The target is a bacterial glutaredoxin domain-containing protein.

Target sequence: MPPIDVLILTQDYCGFCEEARAVFQRLTREFPLSIAILDINSPEGQELAARGGVLFPPGVFIGGEPFCYGRPSEQKIRREMERRLSRSP

Starting nanobody (VHH), numbered sequentially along the chain: QVQLVESGGGLVQPGGSLRLSCAASGFFFFLFHMNWVRQPPGKGLEWVSDIDPDNGKTTYADSVEGRFTIIRDNDKKMVYLQMTSLKTEDTAVYYCARGAYVIGRGETTFVLDYEGQGTQVTVSS

In silico complex, binder last:
């Protein structure tokens, strides 16, 4: 089963970023995840934030596509993880 | 959708050179290890080389070290394998593969999770 690719755009001193990391860490118990963390202030992070419409961190990309930003919702993220597993060939 | 497309294979004489190419799409290329693996006729898959996305460090199987060079171009989303001093035992289908660290059940494992259709390299007199 291929992993679900997750990219989180973060910055230092960001409570929502810590919450998002914790959500994905808990979800690794149930889903095979490839998790990358990228500084939103890096050149790559700024480009992705602009293309993904991320107004403030964290920015979350799943399967290479923009998913959400700001305060994380574990329920919304879990539902997306479940949807991707059911579509997996 | 993750896609990897190899090209550049062909027939070459022993001692010759070839450069293989791999075009990647459908994922954030700059975040992943990229690899070459090969399958000689009638044998299983054999790991050839890896290039680290973070520091660019390259590693090679003993059988190819000093003769093969893996190269990545993040701007073009390309991986190359420069092969020199080719030997008949290098005859194989060569596959480009994506390497990922996968976290699940409290463990992190490194896996080659996607590969292309391959390109044939034949080294023969």
């Amino acid at each position: 089963m291929p992993p679900i690719d997750v990219l989180i755009l973060t910055q230092d001193y960001c409570g929502f970023c810590e919450e998002a990391r914790a959500v994905f860490q808990r979800l690794t118990r149930e889903f095979p995840l490839s998790i990358a963390i990228l500084d939103i202030n890096s050149p790559e992070g700024q480009e992705l934030a602009a293309r993904g419409g991320v107004l403030f961190p964290p920015g979350v990309f799943i399967g290479g596509e923009p998913f959400c930003y700001g305060r994380p919702s574990e329920q919304k993220i879990r539902r997306e993880m479940e949807r991707r597993l059911s579509r997996s060939p | 959708q993750v896609q990897l497309v190899e090209s550049g294979g062909g027939l070459v004489q022993p001692g010759g050179s070839l450069r293989l190419s791999c075009a990647a799409s459908g994922f954030f290329f700059f975040l992943f290890h990229m690899n070459w693996v090969r399958q000689p006729p009638g044998k299983g898959l054999e790991w050839v080389s890896d290039i680290d996305p973070d520091n660019g460090k390259t590693t090679y199987a003993d059988s190819v070290e000093g003769r093969f060079t893996i190269i990545r171009d993040n701007d073009k989303k390309m991986v190359y394998l420069q092969m020199t001093s080719l030997k008949t035992e290098d005859t194989a289908v060569y596959y480009c593969a994506r390497g990922a660290y996968v976290i699940g059940r409290g463990e992190t494992t490194f896996v080659l999770d996607y590969e292309g259709q391959g390109t044939q390299v034949t080294v023969s007199s």

All structures and effects on binding described here come from computational prediction, and none from experiment.

## Mutant 1: positions 28 and 32

The starting nanobody is the first template, and it receives Phe28→Met and Phe32→Tyr in its CDR1 loop. Phe28 rests against target Leu7, Leu48, Phe61 and Gly64, while Phe32 only grazes target Asp5 and Ser34.

The mutant is predicted to bind far more weakly and is dropped. It cannot be placed reliably on the target, so its contacts are unknown and neither mutation can be singled out.

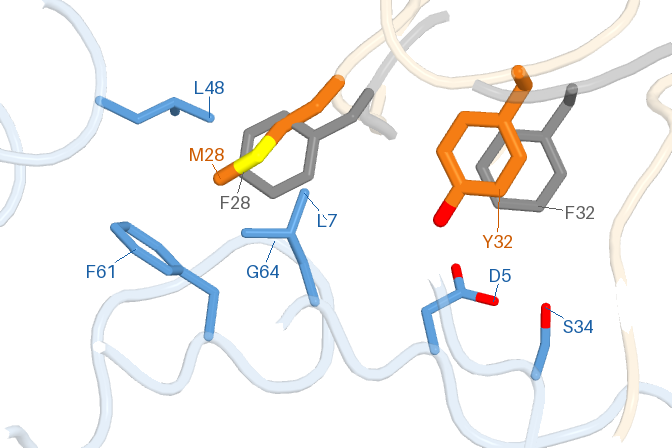
Phe28→Met and Phe32→Tyr (old side chains gray, new ones orange), with target Asp5, Leu7, Ser34, Leu48, Phe61 and Gly64 in blue. The close-ups each come from a single predicted structure, whose polar contacts are dashed; the text follows the consensus of the predictions, so the two can differ.

## Mutant 2: position 101

Tyr101→Val replaces a CDR3 ring that lightly brushes target Leu33 and Ser34.

By the score this is greatly inferior, and the template stays. No dependable binding mode emerges. Such faint contacts do not explain the loss, though the tyrosine may help shape its own loop.

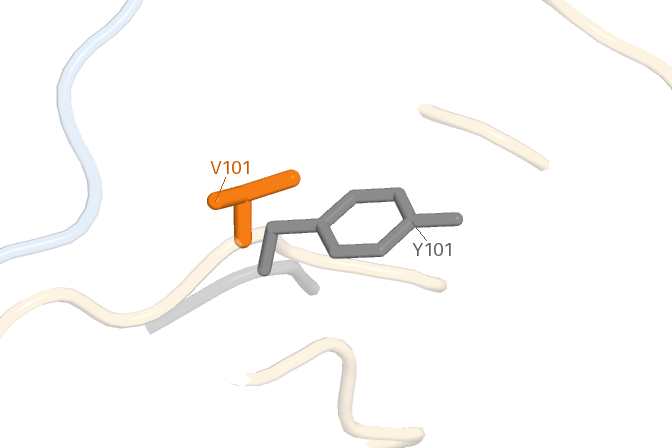
Tyr101→Val, with no target residue near enough to be drawn.

## Mutant 3: positions 103 and 113

Ile103→Leu and Asp113→Pro both fall in CDR3. Ile103 leans on target Thr28 and shares a backbone hydrogen bond with target Leu33, while Asp113 lies against target Pro3.

The pair is computed to be strongly unfavorable and is discarded. Its position on the target is uncertain. Leucine lacks the β-branching that favors an extended backbone, and proline restricts the chain, so either could disturb the loop.

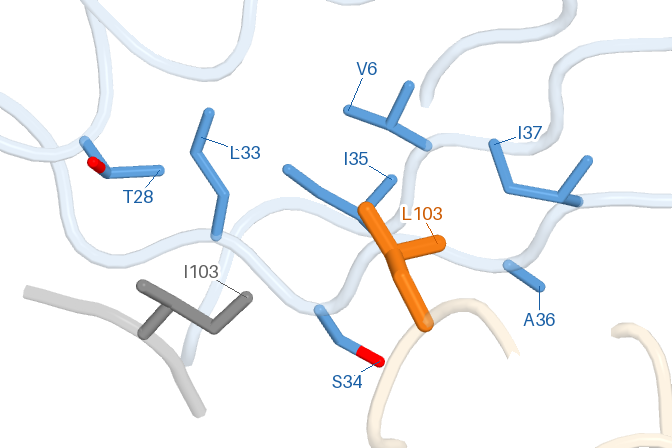
Ile103→Leu, with the mutant laid onto the template's pose near target Thr28, Leu33, Ser34 and Ile35.

## Mutant 4: positions 32 and 103

Phe32→His alters a marginal contact with target Asp5 and Ser34. Ile103→Glu puts a charge on the residue that meets target Thr28 and Leu33.

Predicted binding is weaker, leaving the template unchanged. The modelled complex is too doubtful to yield contacts. Partly burying a carboxylate could be costly, but the histidine may also contribute.

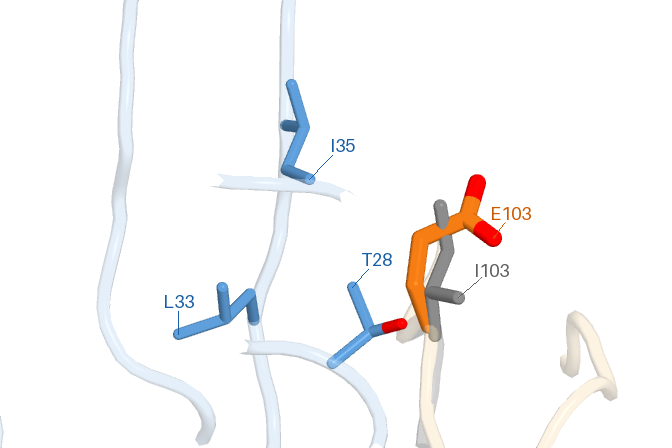
Ile103→Glu beside target Thr28, Leu33 and Ile35.

## Mutant 5: positions 28 and 30

Phe28→Met and Phe30→Leu exchange two CDR1 rings for nonaromatic side chains. Phe28 covers target Leu7, Leu48, Phe61 and Gly64, and Phe30 sits on target Leu38 and Glu44.

This mutant is far inferior by the score and is not kept. No trustworthy pose is found. The loss of aromatic surface may matter, but methionine at 28 has so far appeared only in pairs, so its share is unclear.

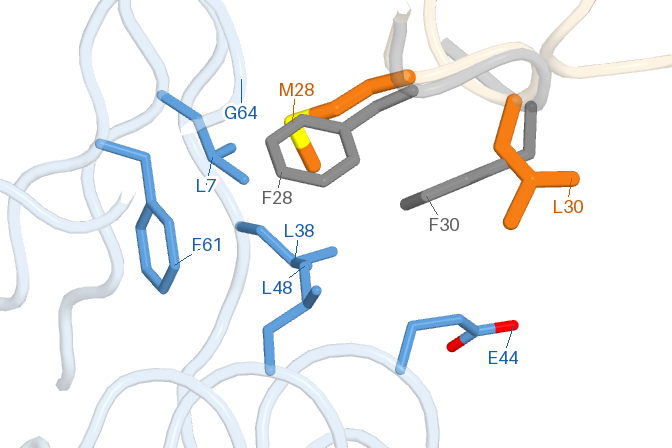
Phe28→Met and Phe30→Leu, laid onto the template's pose, with target Leu7, Leu38, Glu44, Leu48, Phe61 and Gly64.

## Mutant 6: positions 28 and 113

Phe28→Ile shrinks the side chain facing target Leu7, Leu48, Phe61 and Gly64. Asp113→Trp replaces the acid next to target Pro3 with a large ring system.

The mutant is predicted to bind more tightly and becomes the template. Ile28 keeps only the contact with target Gly64. Trp113 settles on target Pro2, which binder Tyr114 leaves, and binder Phe32 now presses against target Asp5.

Tryptophan plausibly suits the target's proline-rich N-terminus better than aspartate does, and a smaller residue 28 may let CDR1 reseat. Neither mutation can be credited alone.

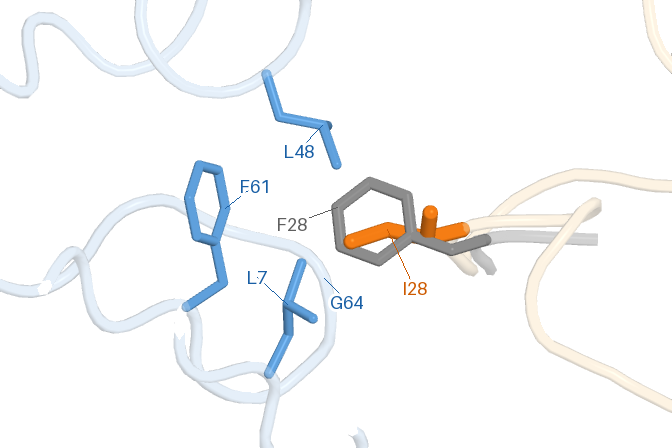
Phe28→Ile with target Leu7, Leu48, Phe61 and Gly64.

## Mutant 7: positions 28 and 103

Ile28→Phe returns the original ring to a position now touching only target Gly64. Ile103→Tyr enlarges the residue beside target Thr28 and Leu33.

The combination is computed to be highly unfavorable, so both isoleucines stay. Phe28 regains target Leu7, Leu48 and Phe61, while Tyr103 keeps the existing interactions and adds target Ile35. These richer contacts do not account for the result, although one or both rings might fit only with strain.

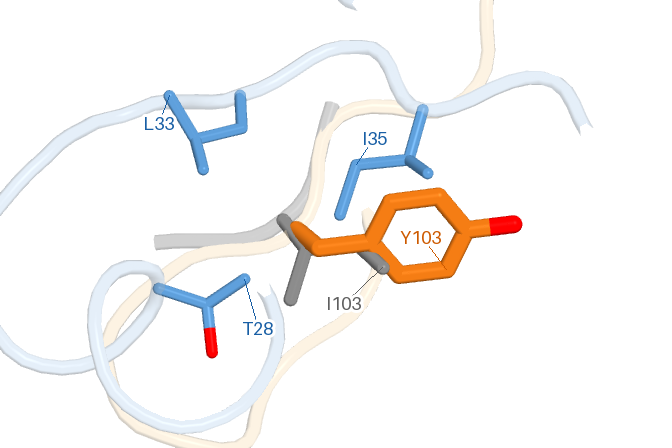
Ile103→Tyr next to target Thr28, Leu33 and Ile35.

## Mutant 8: position 103

Ile103→Asn, on its own, places a polar amide at the residue that touches target Thr28 and pairs with the backbone of target Leu33.

Much weaker binding is predicted, and the mutation is rejected. The nanobody has no well-defined placement. Asparagine could in principle make the same backbone bond, which suggests that isoleucine's nonpolar, branched side chain helps hold this segment in place.

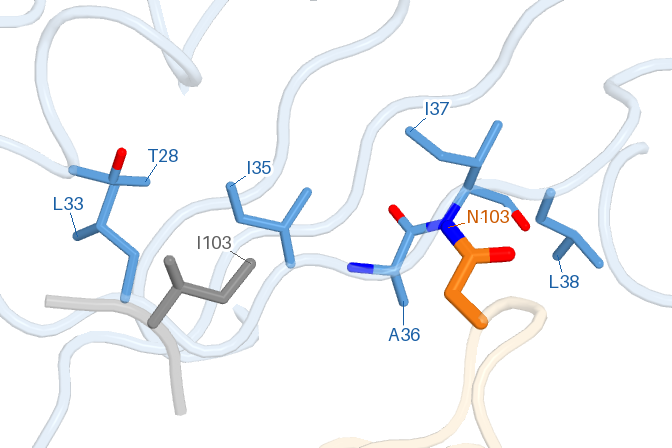
Ile103→Asn, superposed on the template's pose, near target Thr28, Leu33 and Ile35 through Leu38.

## Mutant 9: position 31

Leu31→Phe enlarges a CDR1 side chain lying on Leu7 and Ala36 in the target's strands.

The score marks this mutant as far inferior, and Leu31 is retained. Its new contacts cannot be assigned with confidence. Both side chains are hydrophobic, so size or shape is the likely problem: the strand surface may leave too little room for a rigid ring.

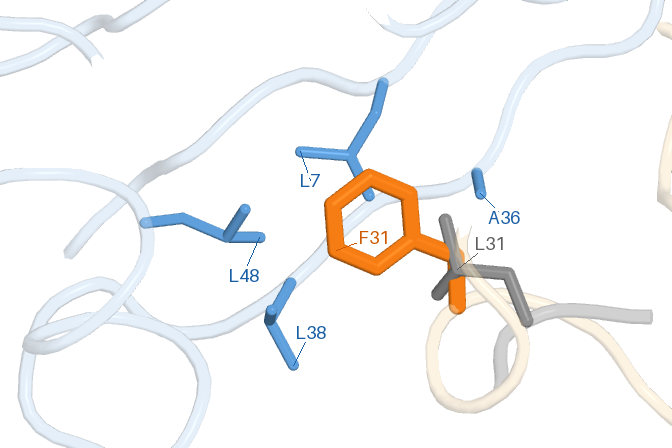
Leu31→Phe facing target Leu7, Ala36, Leu38 and Leu48.

## Mutant 10: position 104

Gly104→Tyr adds a side chain where CDR3 only skims target Thr28, Phe31 and Pro32.

The mutation is computed to be favorable and joins the template. Tyr104 lies against target Met1, Glu30, Phe31 and Pro32. Its ring probably helps by covering a surface that glycine cannot reach, where a target helix gives way to a loop near the N-terminus.

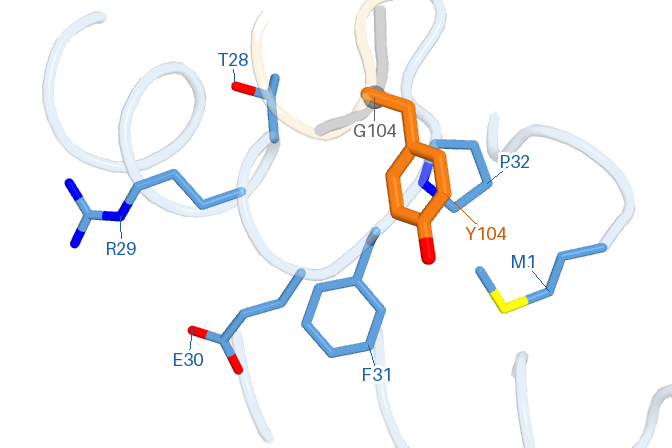
Gly104→Tyr with target Met1 and Thr28 through Pro32.

## Mutant 11: positions 101 and 104

Tyr101→Asn and Tyr104→Asn swap two rings for small amides. Tyr101 sits at the fringe of target Leu33, Ser34 and Ile35, whereas Tyr104 covers target Met1, Glu30, Phe31 and Pro32.

This mutant is predicted to bind more weakly and is set aside. Asn101 remains peripheral, and Asn104 holds on to target Pro32 alone. Reduced coverage at 104 is a plausible cause, though the change at 101 may add to it.

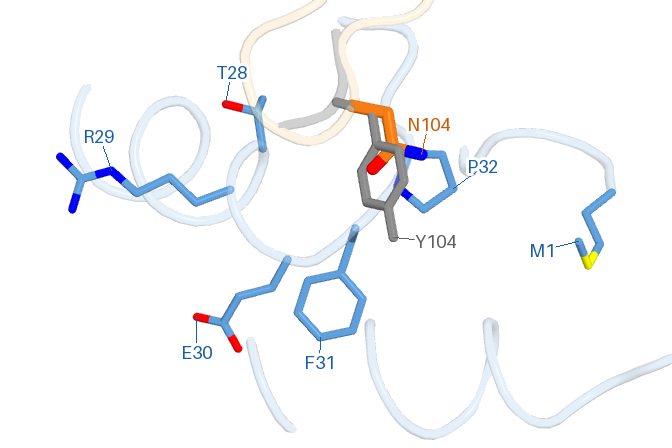
Tyr104→Asn with target Met1 and Thr28 through Pro32.

## Mutant 12: position 101

Tyr101→Trp widens the ring that brushes target Leu33, Ser34 and Ile35.

Mutant and template are about level by the score, so Tyr101 stays. Trp101 makes only glancing contact with target Leu33 and Ser34. The position appears to tolerate another large aromatic residue without using its extra surface.

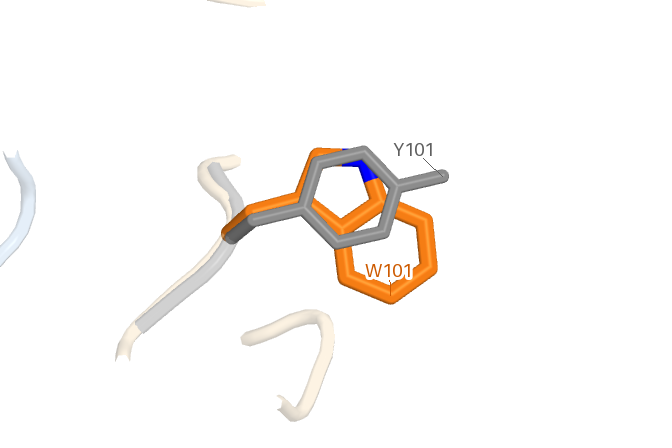
Tyr101→Trp, with no target residue within drawing distance.

## Mutant 13: positions 102 and 103

Val102→Tyr and Ile103→Phe make two neighbors aromatic. Val102 nestles against target Pro3 and Pro32, and Ile103 meets target Thr28 while bonding to the backbone of target Leu33.

Together they are computed to be unfavorable, and neither is carried forward. Tyr102 leaves target Pro32, touches Pro3, Leu33 and Ser34, and hydrogen-bonds to Asp5. Phe103 preserves the earlier interactions, and binder Tyr101 gains a backbone hydrogen bond to target Ser34.

The added bonds do not explain the decline. Compact β-branched residues may simply support this stretch of CDR3 better.

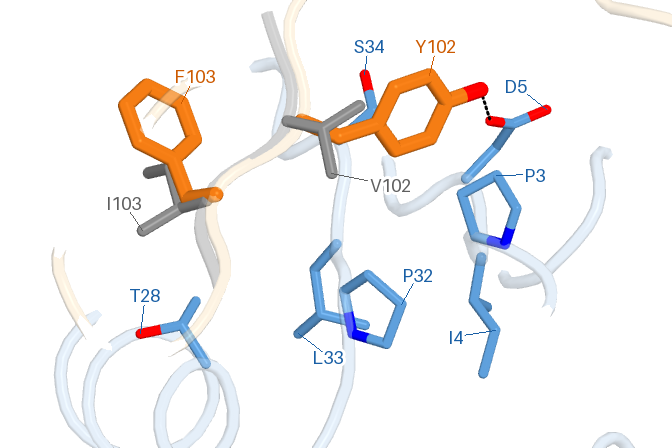
Val102→Tyr and Ile103→Phe among target Pro3, Asp5, Thr28, Pro32, Leu33 and Ser34.

## Mutant 14: position 104

Tyr104→Phe removes the hydroxyl from the ring lying on target Met1, Glu30, Phe31 and Pro32.

Predicted binding is essentially unchanged, and the template keeps its tyrosine. Phe104 loses target Met1 but retains the rest. The ring therefore seems to supply most of the benefit, with little owed to the hydroxyl or the Met1 contact.

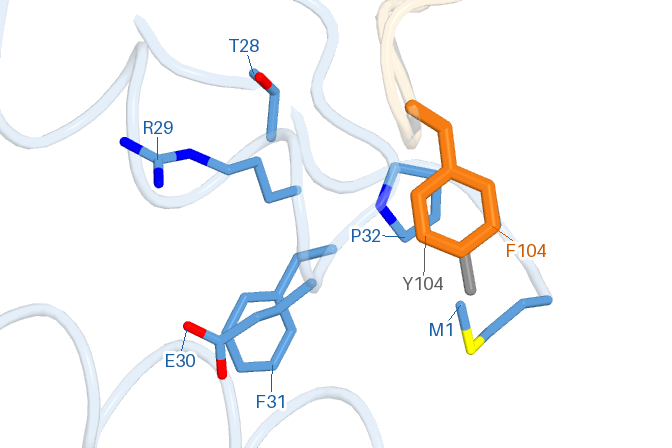
Tyr104→Phe with target Met1 and Thr28 through Pro32.

## Mutant 15: positions 31 and 101

Leu31→Ile moves the branch point of the side chain on target Leu7 and Ala36. Tyr101→Val removes the ring that skirts target Leu33, Ser34 and Ile35.

The result is inferior by the score, so the template stands. Both new residues keep their predecessors' partners, leaving the loss unexplained by contacts. Valine at 101 is also unfavorable by itself in mutant 2, so Ile31 need not be responsible.

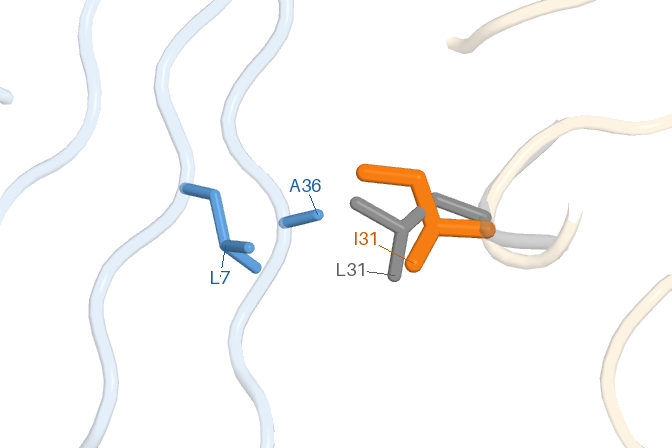
Leu31→Ile against target Leu7 and Ala36.

## Mutant 16: positions 27 and 105

Phe27→Asn changes a CDR1 residue that scarcely reaches target Asp5. Arg105→Glu reverses the charge of a CDR3 residue whose backbone hydrogen-bonds to that of target Thr28.

The mutant is predicted to bind much more weakly and is not adopted. Asn27 hydrogen-bonds to target Arg51 and the backbone of Gly64, and Glu105 keeps the Thr28 bond. Binder Gln1 gains a backbone bond with target Gly63, while binder Tyr104 loses target Met1.

These contacts offer no clear cause. Glu105 might be repelled by nearby target Glu30, or Phe27 might support CDR1 from within.

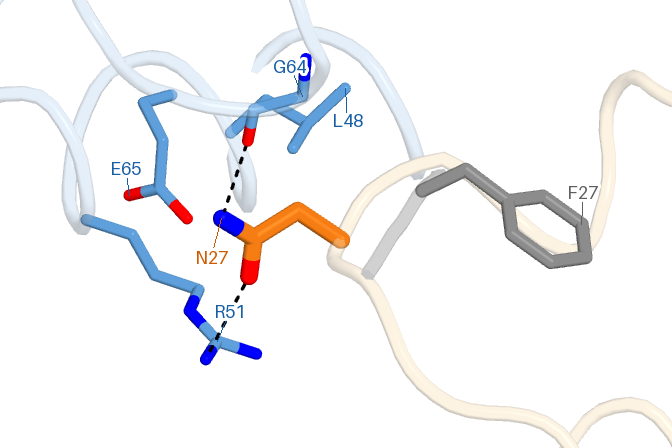
Phe27→Asn, with the template laid onto the mutant's pose, near target Leu48, Arg51, Gly64 and Glu65.

## The best design

The best design is mutant 10, which carries Phe28→Ile, Gly104→Tyr and Asp113→Trp. It is far superior to the start by the score, and its interface is predicted with confidence.

Final sequence: QVQLVESGGGLVQPGGSLRLSCAASGFIFFLFHMNWVRQPPGKGLEWVSDIDPDNGKTTYADSVEGRFTIIRDNDKKMVYLQMTSLKTEDTAVYYCARGAYVIYRGETTFVLWYEGQGTQVTVSS

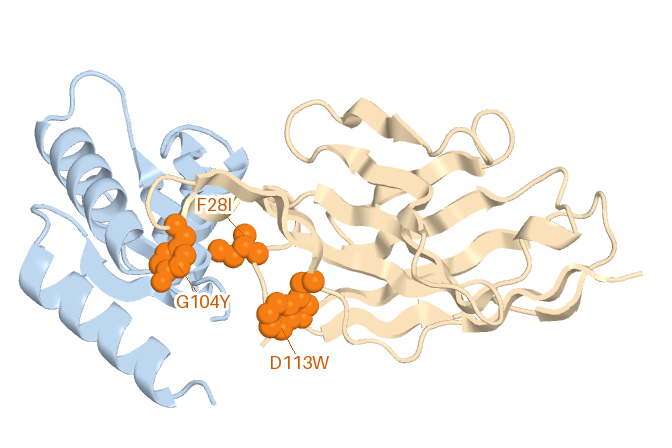
The final complex, with the target pale blue, the nanobody pale orange and the side chains that differ from the start as orange spheres.

## What the predictions favor

In CDR1, the predictions favor nonpolar side chains of fitting size. Phe30 lies on target Leu38, Glu44 and Leu48, Leu31 on target Leu7 and Ala36, and Phe32 against target Asp5, which also forms a salt bridge with binder Arg98. Ile28, beside target Gly64, is favored together with Trp113, although the tryptophan is not among the final design's main contacts.

In CDR3, they favor compact, branched Val102 on target Pro3 and Pro32, and Ile103 on target Thr28. Backbone hydrogen bonds tie Ile103 to target Leu33 and Arg105 to target Thr28. The clearest single gain is a ring at 104, tyrosine or phenylalanine, over target Glu30, Phe31 and Pro32. Binder position 101 does best with tyrosine or tryptophan despite making little contact.

The predictions argue directly against Phe31, Val101 and Asn103 in the binder. Every other replacement tried for Ile103 also fares worse, as does Asn27 with Glu105, but that evidence comes from paired mutations. Extra contacts or hydrogen bonds alone are no sure sign of tighter predicted binding.